Substitutions in a minibinder against hydrogenase 2 maturation protease

The target was hydrogenase 2 maturation protease from Chloroflexota.

Target sequence: MNEKTPRTLIAGFGNVFRRDDGVGPTVVNAVRARLGRTPLDSLDDGFETLGETVDTVVLHQLVPELAETVKDYALLIFVDAHVGNLPEAIREERLAATYTQPFVSHQFHPSTVLALAQQLYGHAPRAVLLSIRGYDFDFGEGLSPETAALVAPAVERILALIAAAGAG

Starting binder sequence: MSPGLRRRREAADHRQGLAALKFGKTVAAKAGASDELREAIAYLEANINNPEKVAEAARRLLDEILRFYAALRQ

Computed backbone of the complex, before any changes:
């Protein structure tokens, strides 16, 4: 029957007013620049212009209704910061559609988005989480030099993931 | 805050409220709803056009959705 070209959604999340916690949105905007698109922000976050083979959104934090959005994609790439609790400067992990833990205040893992999508719509995209090490989380805009140096390799990895998804 | 920036923020909050409301109703229709979920849907619906309350009402609904889903997990 009719099958659409596999689509990819790239979602960068984090608080751009907390220095390196803004690396997810920063990487998404760097990918957008490579795609010839203008940058997003919290008031123009990409959700009103979905429909491309590669869509991009930015979010201050994850929200459960993202499950309705992601159901339409073959590949989902989440991009956020980590606080140095992981040994890799850029950690890539494949996510399962499972609740990672019971909900508590302020905890909402990307795998929960996949679990909601699976529960409500009977399927979820293949999903990857890229966690980029942040070094400075004080109030303020802009990345530390250390985190800024990780943006280009993160962008190249995302472009490789997109290319692999299109090669099917 | 300038009046133009306030209007843009209010418009963004309204769009996010509508998305949360649509999702909450989808959850209720497909997975059933607790009384707490129904009340949160009704609260957001009552406040969808109130710029002072819509963001809080949407957050309340999304929290109830997550609690509801945690309770359904087997």
């Amino acid at each position: 029957m009719n099958e659409k070209t596999p689509r990819t959604l790239i979602a960068g999340f984090g608080n751009v007013f907390r220095r390196d916690d803004g690396v997810g949105p920063t990487v998404v905007n760097a990918v957008r620049a490579r795609l010839g698109r203008t940058p997003l922000d919290s008031l123009d976050d990409g959700f009103e212009t979905l429909g491309e083979t590669v869509d991009t959104v930015v979010l201050h934090q994850l929200v459960p209704e993202l499950a309705e959005t992601v159901k339409d994609y073959a590949l989902l790439i989440f991009v956020d910061a980590h606080v140095g609790n992981l040994p890799e400067a850029i950690r890539e992990e494949r996510l399962a559609a499972t609740y990672t833990q019971p909900f508590v205040s302020h905890q909402f893992h990307p795998s929960t988005v996949l679990a909601l999508a699976q529960q409500l719509y009977g399927h979820a995209p293949r999903a990857v989480l890229l966690s980029i090490r942040g070094y400075d989380f004080d109030f303020g805009e802009g990345l530390s030099p250390e985190t800024a140096a990780l943006v280009a390799p993160a962008v190249e990895r995302i472009l490789a993931l997109i290319a692999a998804a299109g090669a099917g | 805050m300038s009046p133009g920036l306030r209007r843009r923020r209010e418009a963004a909050d309204h769009r996010q409220g509508l998305a949360a409301l649509k999702f909450g109703k989808t959850v209720a229709a497909k997975a059933g709803a607790s009384d707490e979920l129904r009340e949160a849907i009704a609260y957001l619906e009552a406040n969808i056009n109130n710029p002072e309350k819509v963001a809080e009402a949407a957050r309340r609904l999304l929290d109830e959705i997550l609690r509801f889903y945690a309770a359904l997990r087997q």

All structures here were computed models, and the binding outcomes drawn from them were predictions rather than measurements.

Round 1 changed Gln16, in the binder's first helix, to Tyr. The glutamine had only grazed the target's Asp45 and Glu65. Predicted binding was greatly reduced, so the starting design remained the parent, the best design so far and the basis for the next round. The variant could not be placed reliably on the target, leaving no contacts to explain the loss.

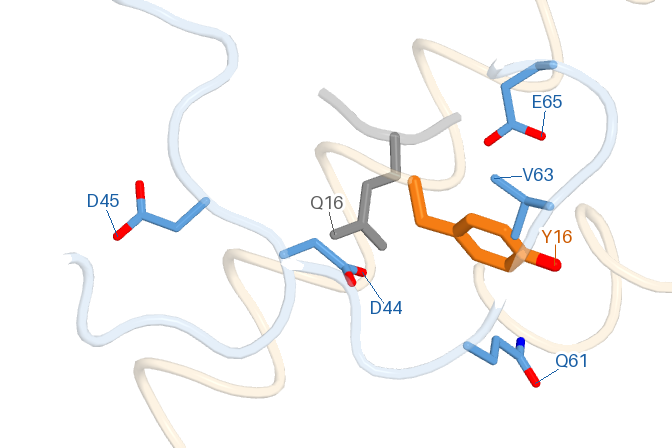
Gln16 to Tyr, with the old side chain gray, the new one orange, and target residues including Asp45 and Glu65 blue. Throughout, dashed lines are the polar contacts of just the one model drawn; the description keeps to bonds found in a majority of the models.

In round 2, Arg8 to Trp replaced a first-helix residue that lay against the target's Leu43. The variant came out behind in the prediction and was dropped. Its position on the target was uncertain, so the cause remained open.

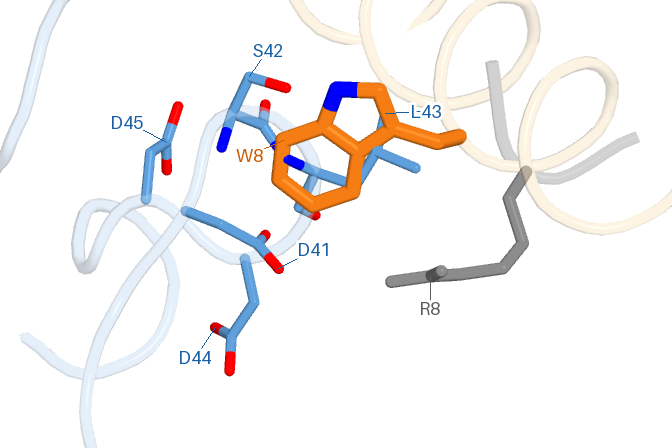
Arg8 to Trp, overlaid on the parent's pose near target residues Ser42, Leu43 and Asp44.

Round 3 combined Lys30 to Leu in the first helix with Tyr69 to Ile in the third. The lysine had touched the target's Leu120, and the tyrosine its Tyr99 and Leu116. The pair was predicted to impair binding and was set aside. No dependable model of the complex emerged, and neither substitution could be blamed alone.

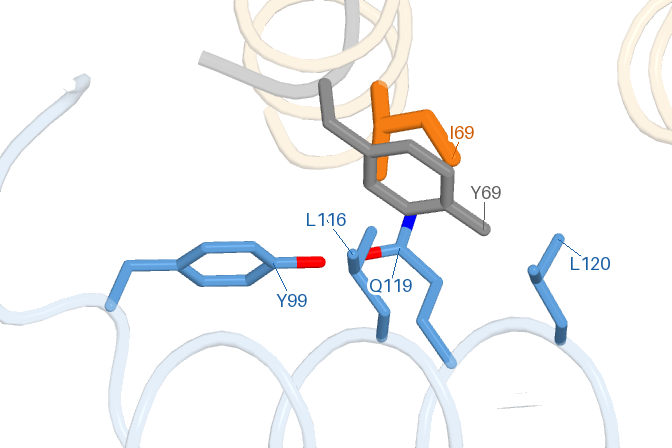
Tyr69 to Ile, with target residues Tyr99, Leu116, Gln119 and Leu120.

Round 4 tried Lys22 to Arg in the first helix, where the lysine formed a salt bridge with the target's Glu68. Predicted binding was essentially unchanged, and the parent stayed. Arginine made the same bridge, so one positive side chain apparently stood in for the other.

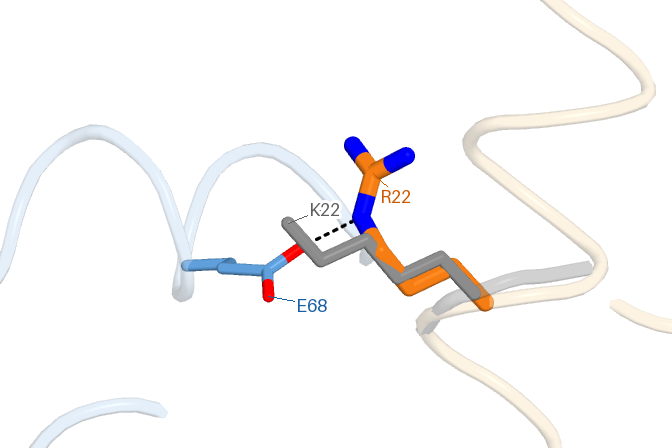
Lys22 to Arg beside the target's Glu68.

Round 5 changed Ala19 to Arg. This small first-helix residue had made only marginal contact with the target's Glu65. Predicted affinity increased greatly, and the variant became the parent. Arg19 formed salt bridges with Asp45 and Glu48 in a target loop and rested against that loop's Phe47. The gain probably came from reach and charge together: arginine could carry a positive group to two carboxylates beyond the range of alanine's methyl.

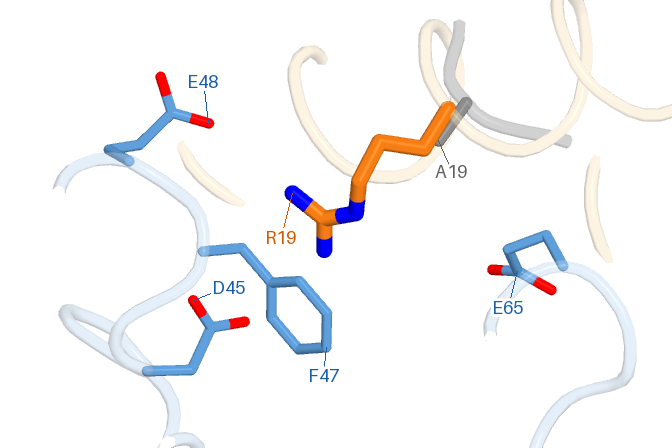
Ala19 to Arg, with target residues Asp45, Phe47, Glu48 and Glu65.

In round 6, Tyr69 to Leu replaced a third-helix ring that touched the target's Tyr99, Ala115, Leu116 and Gln119. The variant came out about level in the prediction, and tyrosine was retained. Leucine kept only the Leu116 contact, suggesting that the ring's wider contacts added little net benefit. The isoleucine of round 3 offered no clean comparison, since it had come with a second substitution.

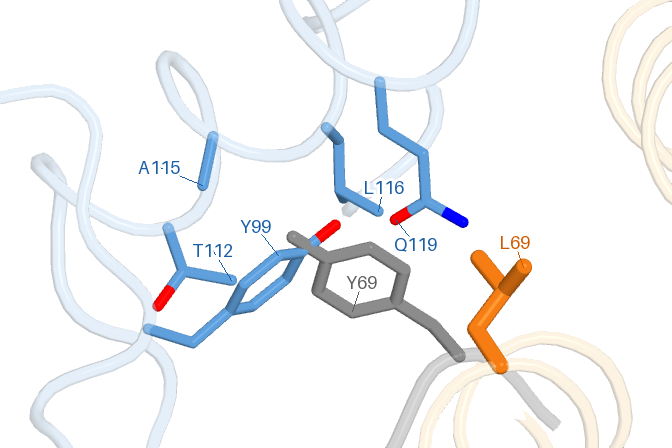
Tyr69 to Leu among target residues Tyr99, Ala115, Leu116 and Gln119.

Round 7 changed Arg8 to Gln, at the first-helix contact with the target's Leu43. Predicted affinity decreased, and arginine stayed. Glutamine still touched Leu43, so that contact did not explain the difference. One possibility, also consistent with the tryptophan result, was that a positive charge suited this acidic target loop even without a direct salt bridge.

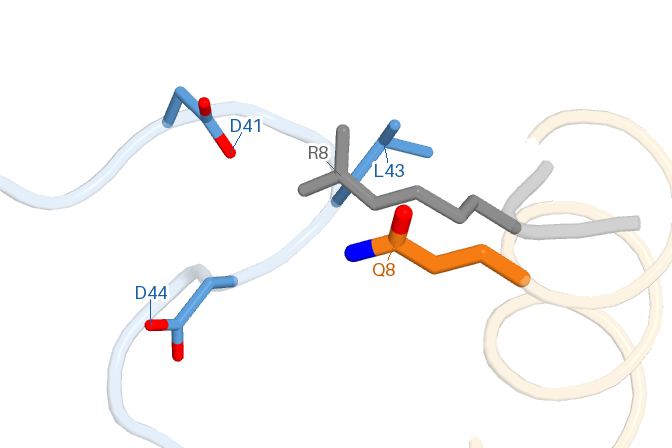
Arg8 to Gln near target residues Asp41, Leu43 and Asp44.

Round 8 changed the binder's Leu66 to His in the third helix. The leucine had nestled against the target's Pro64 and Phe108. This variant was inferior by the score and was not kept. Histidine held on to Phe108 but lost Pro64, which the binder's Ile65 now touched. A polar ring was probably a poorer match than leucine for this nonpolar patch.

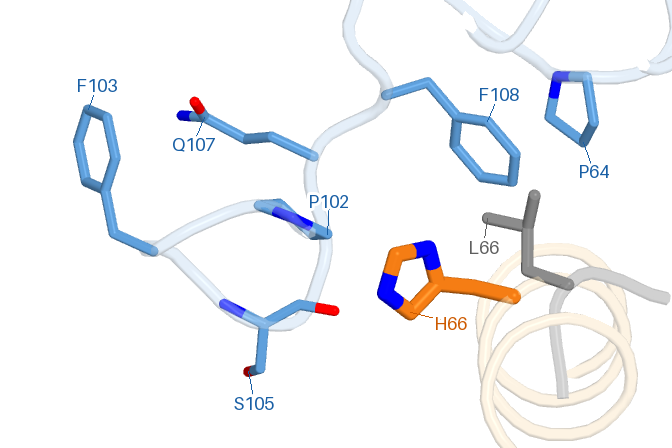
Binder Leu66 to His, with target residues including Pro64, Pro102 and Phe108.

Round 9 paired Arg8 to Phe in the first helix with Arg73 to Met in the third. The arginines had contacted the target's Leu43 and Tyr99, respectively. Predicted binding was reduced, and the parent stood. Both contacts survived and Met73 also reached the target's Gln119, but the binder's Arg9 and Ala12 lost contact with Leu43. The result matched the earlier losses on replacing Arg8, although this round could not separate the two substitutions.

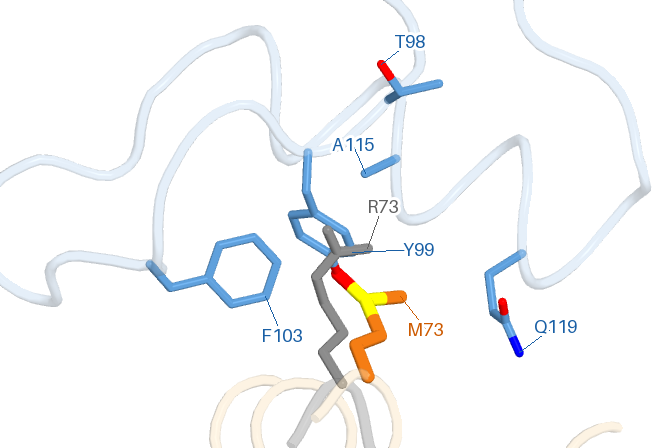
Arg73 to Met, with target residues including Tyr99 and Gln119.

Round 10 tested Arg19 to Trp, replacing the first-helix residue that bridged the target's Asp45 and Glu48 and touched its Phe47. The variant came out far behind in the prediction and was discarded. Tryptophan contacted the target's Phe47, Glu65 and Leu66 and hydrogen-bonded to its Glu68. However, both salt bridges vanished, as did the contact between binder Val27 and target Leu120. With alanine and tryptophan both well behind arginine, the position appeared to need charge pairing, for which bulk was no substitute.

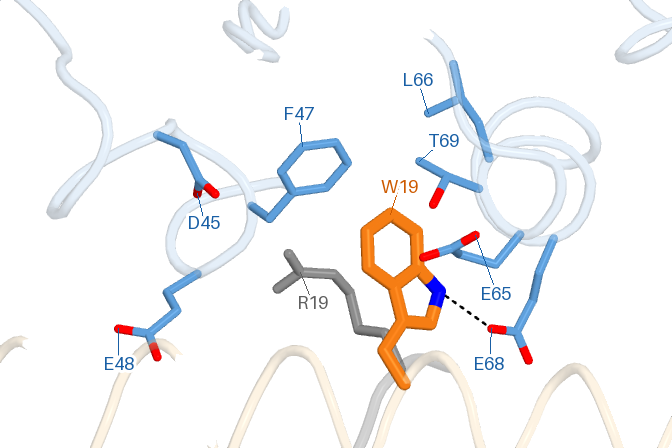
Arg19 to Trp among target residues including Asp45, Phe47, Glu48, Glu65 and Glu68.

In round 11, Lys22 to Tyr replaced the first-helix lysine that lay along the target's Glu68 and paired with its charge. Predicted affinity hardly moved, and lysine was retained. Tyrosine still touched Glu68 but made no salt bridge. Together with round 4, this suggested that the bridge was dispensable, perhaps because an ion pair can gain little more than it costs to strip water from its charges.

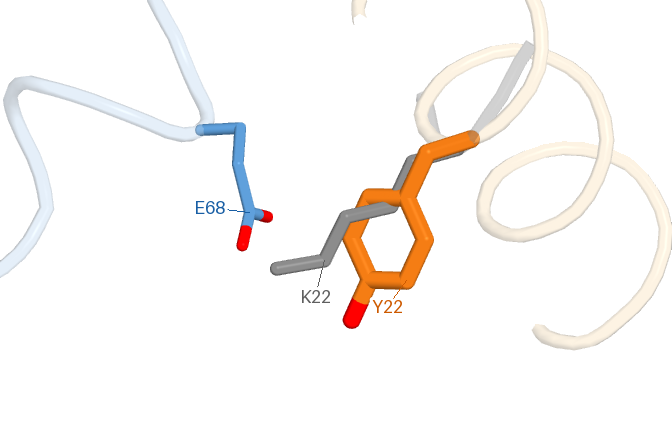
Lys22 to Tyr beside the target's Glu68.

Round 12 changed Thr26 to Lys in the first helix, where threonine sat against the target's Tyr121. The substitution was predicted to impair binding and was not carried forward. Lys26 left Tyr121 for a salt bridge with the target's Glu68, against which binder Lys22 no longer packed. Binder Lys30 also gained a hydrogen bond to the backbone of target Leu120. The variant may have traded a useful aromatic contact for two lysines competing over one carboxylate.

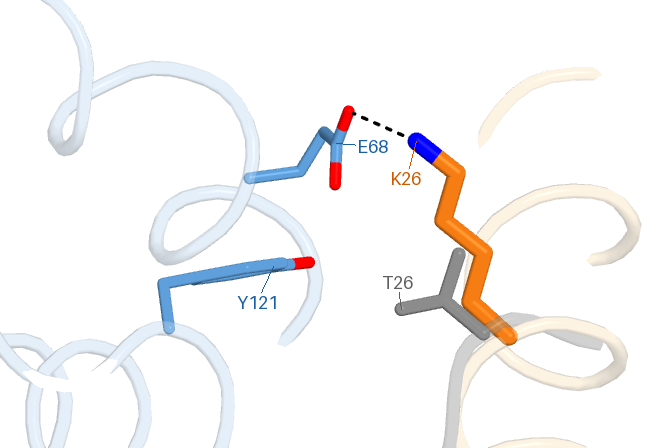
Thr26 to Lys, with target residues Glu68 and Tyr121.

Round 13 tried Arg73 to Ala near the end of the third helix, where arginine touched the target's Tyr99. Predicted binding was about the same, so the parent was kept. Alanine made no consistent contact with the target, implying that the arginine had contributed little.

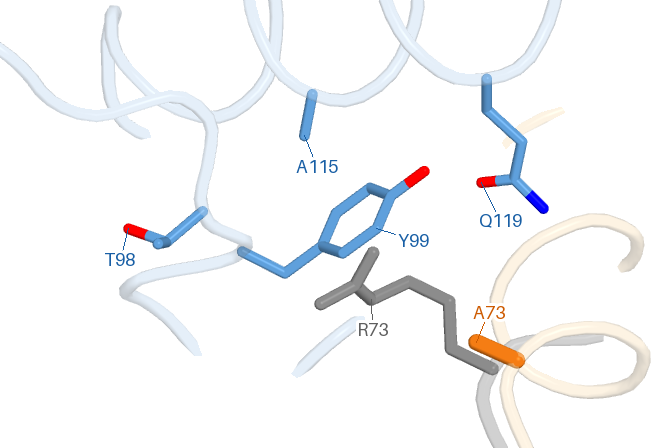
Arg73 to Ala near target residues Thr98, Tyr99, Ala115 and Gln119.

Round 14 combined Ala31 to Leu in the first helix with Arg73 to Gln in the third. The alanine had just brushed the target's Leu120, while the arginine lay against its Tyr99. Predicted binding was greatly improved, and both substitutions entered the parent. Leu31 packed against the target's Gln119 and Leu120, and Gln73 kept the Tyr99 contact.

Neighboring contacts shifted too. Binder Phe23 gained target Leu116, while binder Val27 lost target Leu120. Binder Lys30 gave up target Tyr121 and hydrogen-bonded to the backbone of Leu120, and binder Tyr69 packed against target Thr112 instead of Gln119. Fuller hydrophobic packing by Leu31 was a plausible explanation, given how little alanine at position 73 had mattered, but neither substitution was tested alone, so the credit belonged to the pair.

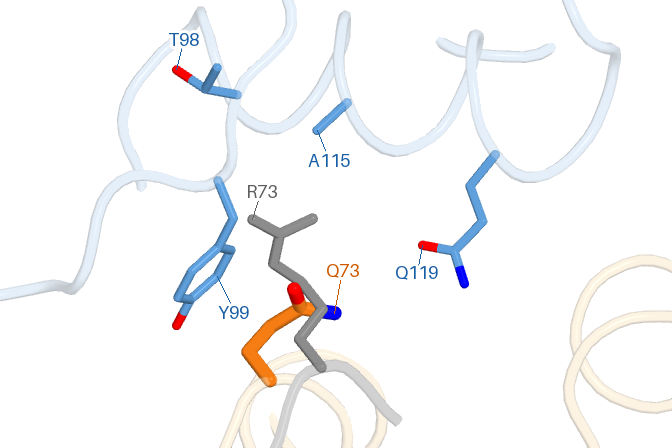
Arg73 to Gln near target residues Thr98, Tyr99, Ala115 and Gln119.

Round 15 changed the binder's Leu66 to Phe, at the third-helix contact with the target's Pro64 and Phe108. Predicted affinity decreased, and leucine stayed. Phenylalanine touched the target's Pro102 and Phe108 but, like histidine, lost Pro64. Since a polar and a nonpolar ring had both fallen short, leucine's branched shape seemed to matter beyond its hydrophobicity.

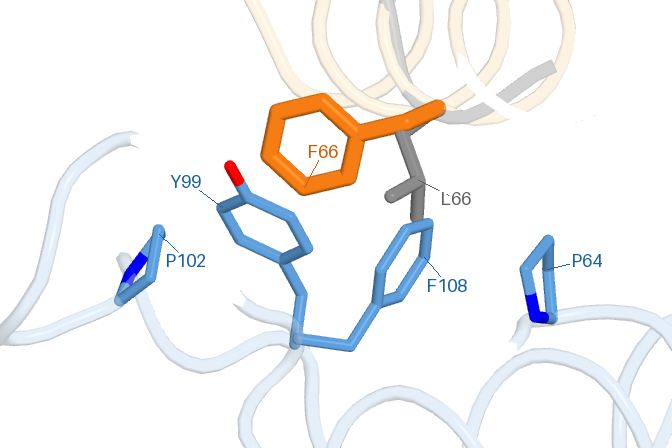
Binder Leu66 to Phe, with target residues Pro64, Tyr99, Pro102 and Phe108.

In round 16, Leu62 to Arg replaced a third-helix residue that lay across the target's Val63, Pro64 and Glu65. The variant came out ahead in the prediction and became the parent. Arg62 preserved those contacts and added a salt bridge with Glu65. Its hydrocarbon stem probably did the leucine's packing work while its charged tip engaged the neighboring acid.

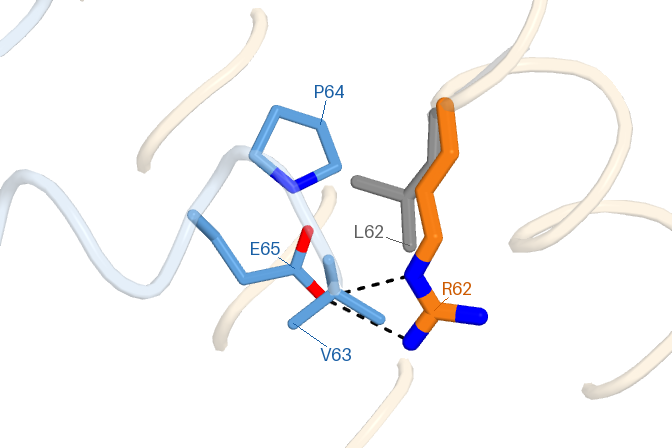
Leu62 to Arg, with target residues Val63, Pro64 and Glu65.

The best design overall carried Ala19 to Arg, Ala31 to Leu, Leu62 to Arg and Arg73 to Gln. Its predicted binding was far better than that of the starting design, and its interface was modeled with confidence.

Final binder sequence: MSPGLRRRREAADHRQGLRALKFGKTVAAKLGASDELREAIAYLEANINNPEKVAEAARRLRDEILRFYAALQQ

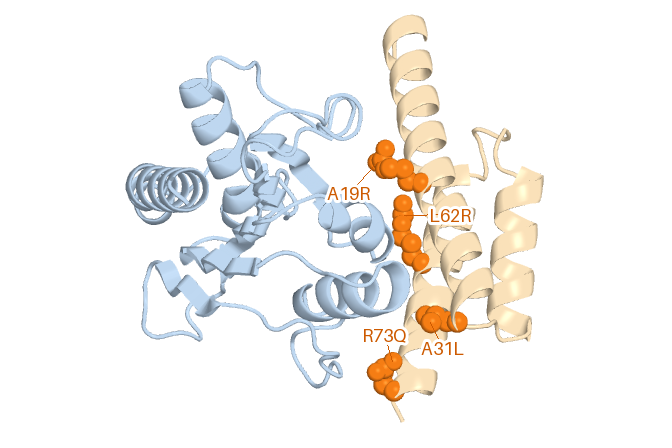
The whole final complex, with the target pale blue, the binder pale orange, and side chains that differ from the start shown as orange spheres.

Against this target, the predictions favored long, positive side chains facing the acidic residues. On the binder, that meant Arg19 reaching the target's Asp45 and Glu48, Arg62 pairing with its Glu65, and Arg8 lying beside its Leu43. They also favored well-fitted packing: binder Leu66 against target Pro64 and Phe108, binder Thr26 against target Tyr121, and binder Leu31, tested only alongside Gln73, against target Gln119 and Leu120. The binder's Arg15 bridged to target Glu48 and its Phe23 made broad contact with the target's helices, but neither was varied.

Binder positions 22, 69 and 73 were more forgiving, tolerating arginine or tyrosine at 22, leucine at 69 and alanine at 73. The predictions weighed against replacing the arginines at 8 and 19, and against a ring at 66, tyrosine at 16 or lysine at 26. Added positive charge was favored where it reached an acid while preserving the packing already in place.